Side-chain swaps in a minibinder against Csm2

The target is the CRISPR system Cms protein Csm2 from Peptoniphilus.

Target sequence: MELTKTNYVDQAEKVMNNLKKNNKNKIILTTSKIRNILTTTATIFDKVKRNQGKLSIEEVSDVQNLRMKLVYEYGRDELGNKENGVRDFIDKSNLIEEIKKIGDDREKLIIYCKYVEALVAYHRYFGGKDN

Starting binder sequence: QSYSKRDILALYGFYAAMYFEPEDAPRFLARLKELAAEGKLSKELVAAAEKYFNENYERMKAEKEAQQ

Computed backbone of the complex, before any changes:
Amino acid sequence: MELTKTNYVDQAEKVMNNLKKNNKNKIILTTSKIRNILTTTATIFDKVKRNQGKLSIEEVSDVQNLRMKLVYEYGRDELGNKENGVRDFIDKSNLIEEIKKIGDDREKLIIYCKYVEALVAYHRYFGGKDN
Amino acid sequence: QSYSKRDILALYGFYAAMYFEPEDAPRFLARLKELAAEGKLSKELVAAAEKYFNENYERMKAEKEAQQ
């Protein structure tokens, strides 16, 4: 499903509701892990919402660096012996595929960044409960 | 030949490590060699990754250290 202005919140809720949980019914992915993966998105969002038109070469480069961070964190989790939930999150959120679709489209990047904010918000919502 | 999404992302993860954290790249490369031995990645793709590593690792490691 393509992320839109009207569906990204629902998609984020669906993703977080379906993340892997441990035998105590707690989401395996920790707050520190999701922050590490997504920290640079907030920085980029602040920059790109101040500008208009197609993404500049610098802004496209920033998007490629976000993509590389996701791929790196995915691979690093694969090398570990313990399931930390990072691969599960990246797979279910579809972030690597969504970021590839941005190209130089500022609106798509803004929707992507809002989706990431919604993912973080729902992680707090679902991770703060005993379910 | 078709590879699983997870196994091909391991290959891309190696290249990402070279860029982001070169000191991790040897661990990624070792994993790629295991996958090739198991038939999950082509030996040609892993040989290309190793060639890239041999040609670029010391430079990219030095560049990363200079940013500290």

Structures and binding changes alike are computed, not measured, and reflect each variant's predicted interface.

The first variant swaps R to K at position 27, in the binder's second helix, and is predicted to perform on a par with the starting design. Both side chains rest against target L79, probably through the hydrocarbon stem they share. The starting design remains the incumbent, the best design so far and the basis for the next swap.

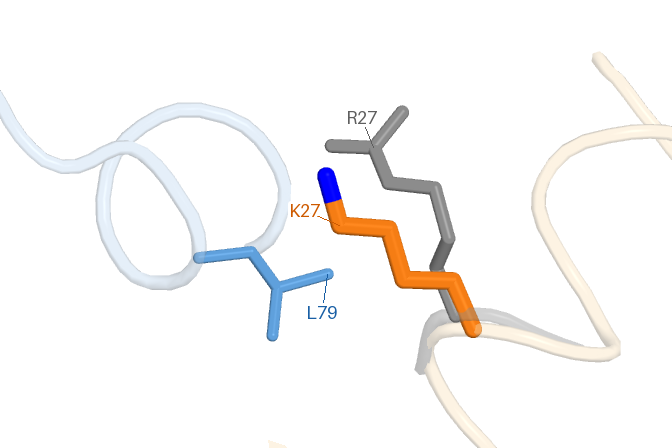
R to K at position 27 beside target L79, with the old side chain in gray, the new one in orange and the target in blue. In every panel, a dashed line is a polar contact in that particular model; a bond that most other predictions lack is treated as absent in the text.

Carrying D to E at position 24, the modelled complex appears less stable than the incumbent. Binder D24, in the second helix, hydrogen bonds to target Y72. Glutamate keeps the charge and adds a carbon, but it cannot be placed reliably here, so the contacts offer no explanation. D24 stays.

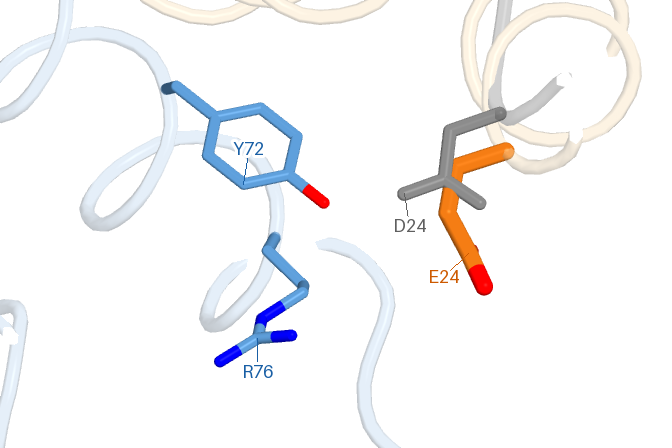
D to E at position 24, with target Y72 and R76.

A to M at position 16 counts as a loss for predicted binding. Binder A16, in the first helix, sits against target V71 and Y72. Methionine's placement is uncertain, though it may simply need more room than this spot offers. The swap is dropped.

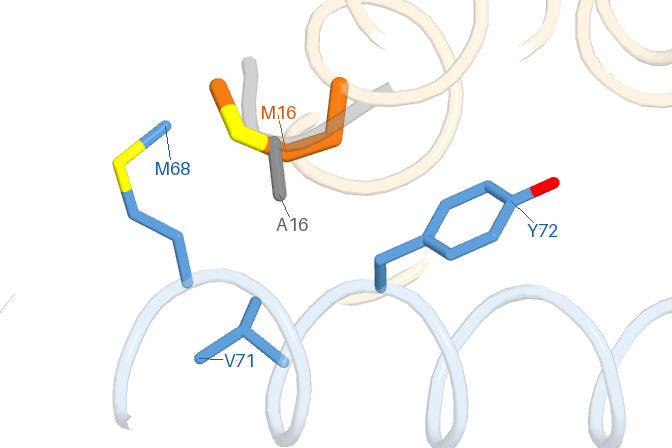
A to M at position 16, with target M68, V71 and Y72.

With G to S at position 13, predicted binding improves. Glycine only grazes target V71, whereas serine settles against it, perhaps filling a small gap and steadying the first helix. The gain comes even though binder A16 loses contact with target V71 and binder Y19 loses its hydrogen bond to target N65. This variant becomes the incumbent.

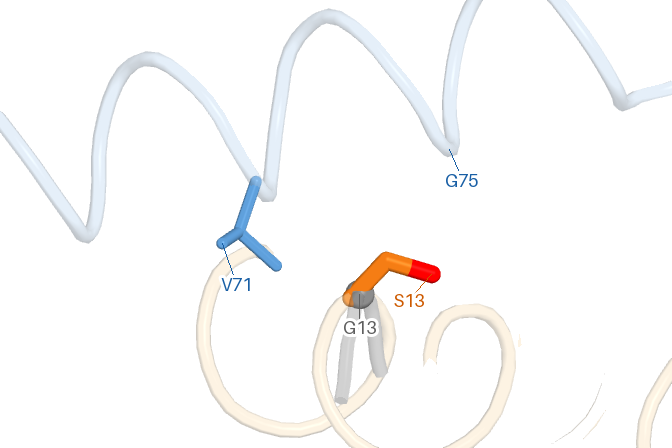
G to S at position 13, with target V71 and G75.

The next variant combines D to N at position 7, D to E at position 24, R to K at position 27 and L to Q at position 45, and is predicted to outperform the incumbent. Positions 7 and 45, in the first and third helices, have no lasting contact with the target before or after. Binder E24 keeps the hydrogen bond to target Y72, while K27 only brushes target L79. The salt bridge to target E78 passes from binder R6 to R31.

All four swaps carry forward, but none can take individual credit. On the starting design, E24 alone fares worse and K27 alone is neutral, so the other swaps or the changed background may matter.

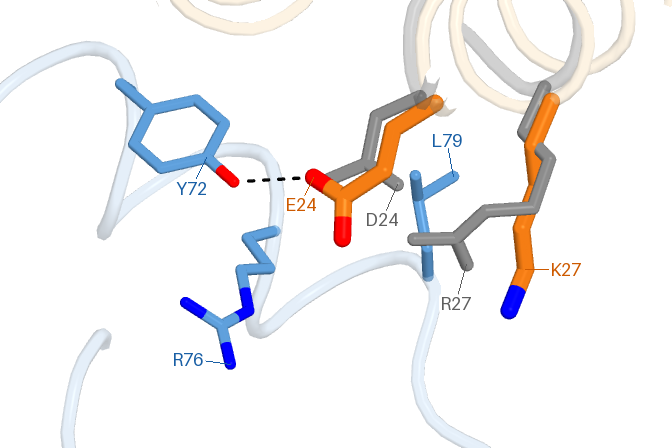
D to E at position 24 and R to K at position 27, with target Y72, R76 and L79.

With A to V at position 17, the modelled complex looks far less stable than the incumbent. Binder A17, in the first helix, lies against target Y72. Valine has no dependable placement, but its branched side chain plausibly crowds the ring. Alanine stays.

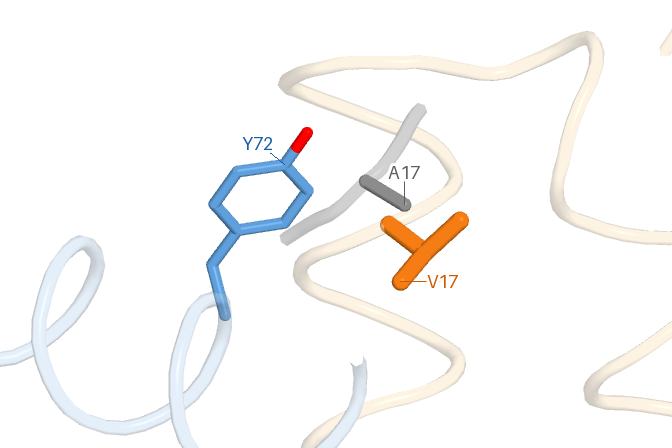
A to V at position 17, with target Y72.

S to A at position 13 is a setback for predicted binding. Alanine still meets target V71, as binder L9 now does too. Binder R6 gives up the incumbent's hydrogen bond to target Y74 and salt bridge to target D91, and replaces binder R31 as the partner of target E78. The serine hydroxyl may therefore influence how the whole helix sits. S13 is kept.

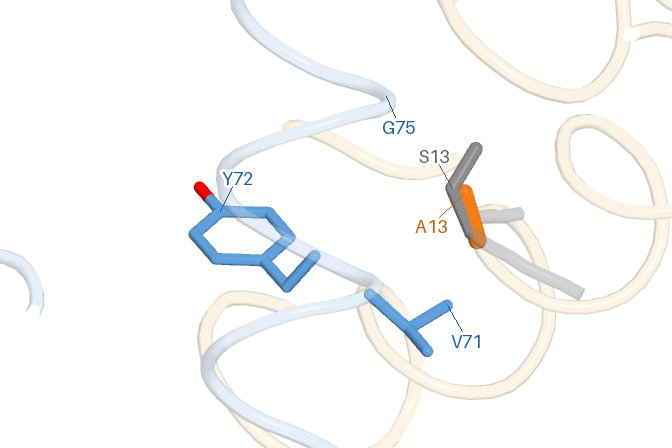
S to A at position 13, with target V71, Y72 and G75.

For E to A at position 21, the verdict is improved predicted binding. This residue, in the loop after the binder's first helix, touches target Y72 in both forms, so the contacts do not explain the gain. Removing a negative charge near the ring and binder E24 might help. A21 joins the incumbent.

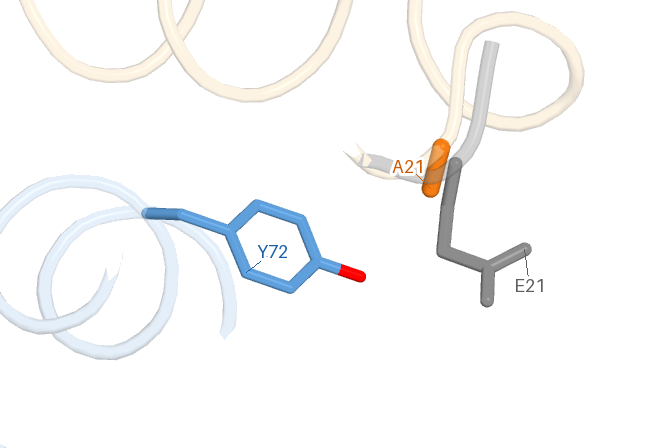
E to A at position 21, with target Y72.

The variant with S to I at position 13 is expected to perform far worse than the incumbent. Serine fits against target V71, while isoleucine cannot be located with confidence. The space is probably too tight for a bulky, branched side chain, and the swap is discarded.

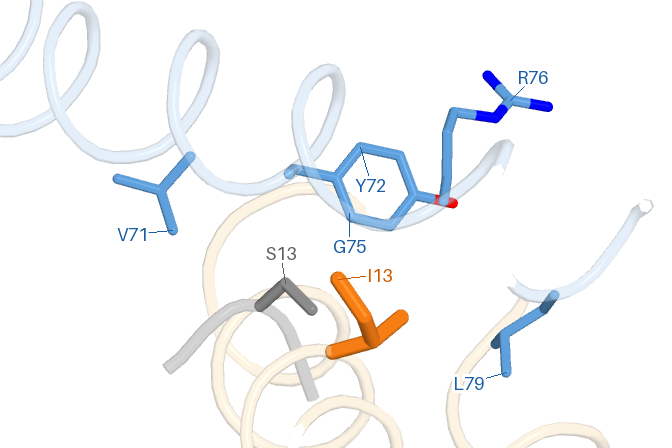
S to I at position 13, with target V71, Y72, G75, R76 and L79.

Carrying R to D at position 31, the computed complex appears less stable. Binder R31 reaches from the second helix to pair with target E78 and lean on L79. Aspartate holds neither contact, likely because it is short and shares the glutamate's charge. Binder R6 switches its salt bridge from target D91 to E78, apparently without making up the loss. R31 stays.

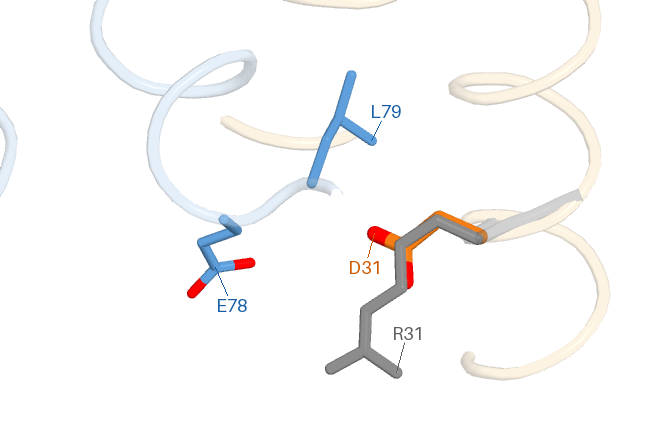
R to D at position 31, with target E78 and L79.

Together, L to V at position 9, Y to M at position 19, F to A at position 28 and R to K at position 31 are a heavy loss for predicted binding. In the incumbent's first helix, L9 contacts target Y74 and I96, and Y19 contacts target M68. In its second, F28 covers target Y72, G75, R76 and L79, and R31 engages target E78 and L79. None of the replacements is reliably placed. Lost hydrophobic bulk is a plausible cause, but no single swap can be blamed, and all are dropped.

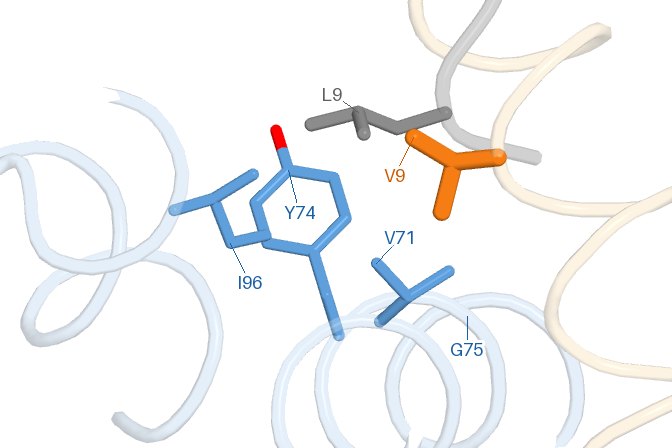
L to V at position 9, with target V71, Y74, G75 and I96.

With F to T at position 20, predicted binding worsens. At the end of the binder's first helix, the phenylalanine ring spans target M68, K69 and Y72, whereas threonine reaches only Y72. Binder A16 gains contacts with target M68 and V71, but these seem a poor substitute for the broad nonpolar ring. F20 is retained.

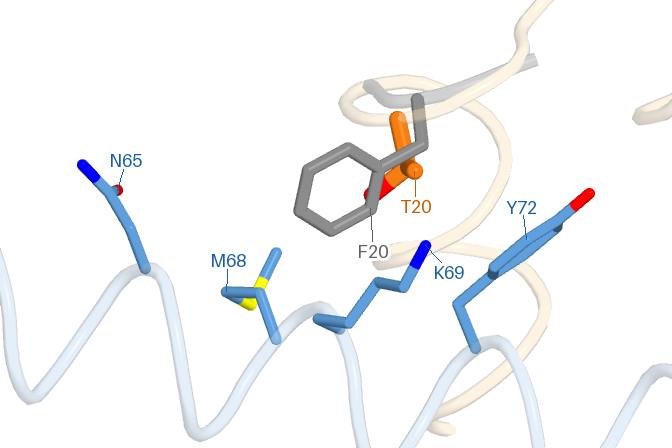
F to T at position 20, with target N65, M68, K69 and Y72.

The variant with A to L at position 10 is predicted to perform about as well as the incumbent. From the first helix, alanine scarcely reaches target E78, while leucine lies against target G75, E78 and L79. The salt bridge to E78 also shifts from binder R31 to R6, which may offset the added packing. The incumbent is unchanged.

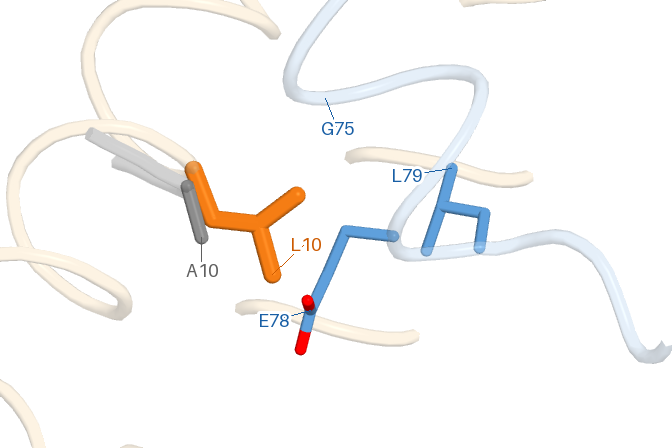
A to L at position 10, with target G75, E78 and L79.

With S to N at position 13, the modelled complex appears far less stable. Asparagine's position is too uncertain to tell whether serine's contact with target V71 survives. Since polar asparagine and nonpolar isoleucine both fare so poorly, size is the likelier problem. Serine stays.

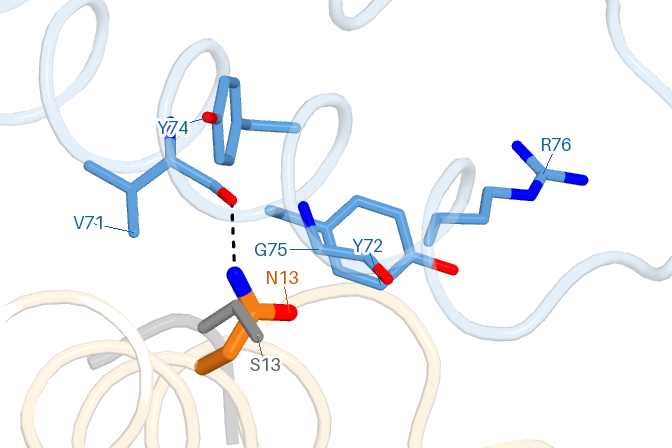
S to N at position 13, with target V71, Y72, Y74, G75 and R76.

R to E at position 6 is a loss for predicted binding. Binder R6, early in the first helix, contacts target Y74 and R87, hydrogen bonding to the tyrosine and forming a salt bridge with target D91. Glutamate turns the like-charge encounter with R87 into a salt bridge, but loses Y74 and sits near the negative D91. That trade seems to cost more than it returns, and R6 is kept.

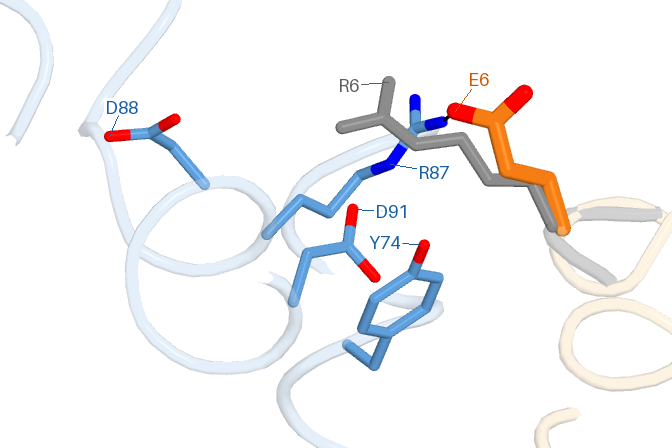
R to E at position 6, with target Y74, R87, D88 and D91.

For A to I at position 10, predicted binding improves. Where alanine only skims target E78, isoleucine nestles against both Y74 and E78. Unlike leucine, it reaches the tyrosine and leaves binder R31 paired with target E78, suggesting that shape matters more here than added bulk alone. I10 joins the incumbent.

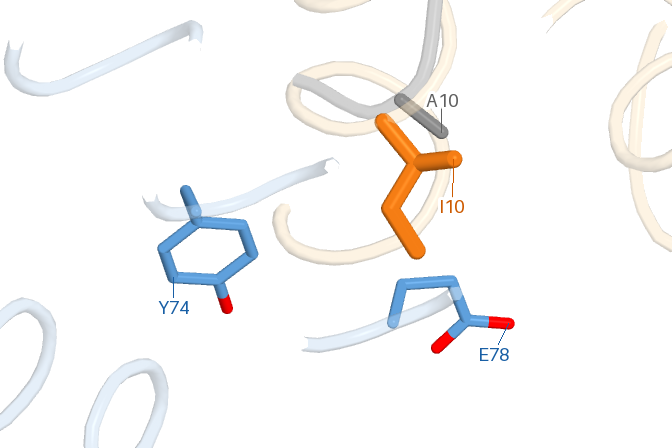
A to I at position 10, with target Y74 and E78.

This variant is the best overall, with a confidently modelled interface and predicted binding far better than the starting design's. It differs from the start by N7, I10, S13, A21, E24, K27 and Q45.

Final binder sequence: QSYSKRNILILYSFYAAMYFAPEEAPKFLARLKELAAEGKLSKEQVAAAEKYFNENYERMKAEKEAQQ

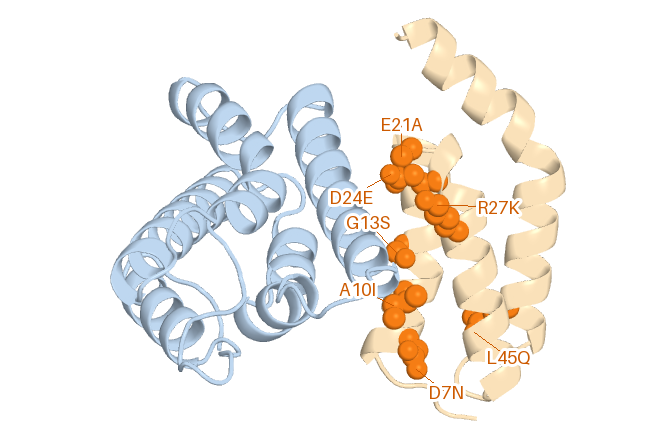
The whole final complex, with the target in pale blue, the binder in pale orange and side chains that differ from the start as orange spheres.

Against Csm2, the predictions favor a binder that surrounds target Y72, with small alanines at positions 16, 17 and 21, aromatic rings at 20 and 28, and an acidic hydrogen bond partner at 24. Binder L9 and Y19 extend the packing to target Y74, I96 and M68, although their contributions, like that of F28, are never tested singly. Serine is the best residue tried at position 13, against target V71, and isoleucine the best at 10, against target Y74 and E78. Arginines at 6 and 31 supply salt bridges to target D91 and E78, respectively.

The predictions argue against larger side chains at binder positions 13, 16 and 17, negative charges at 6, 21 and 31, a small polar residue at 20, and trimming several packing residues at once.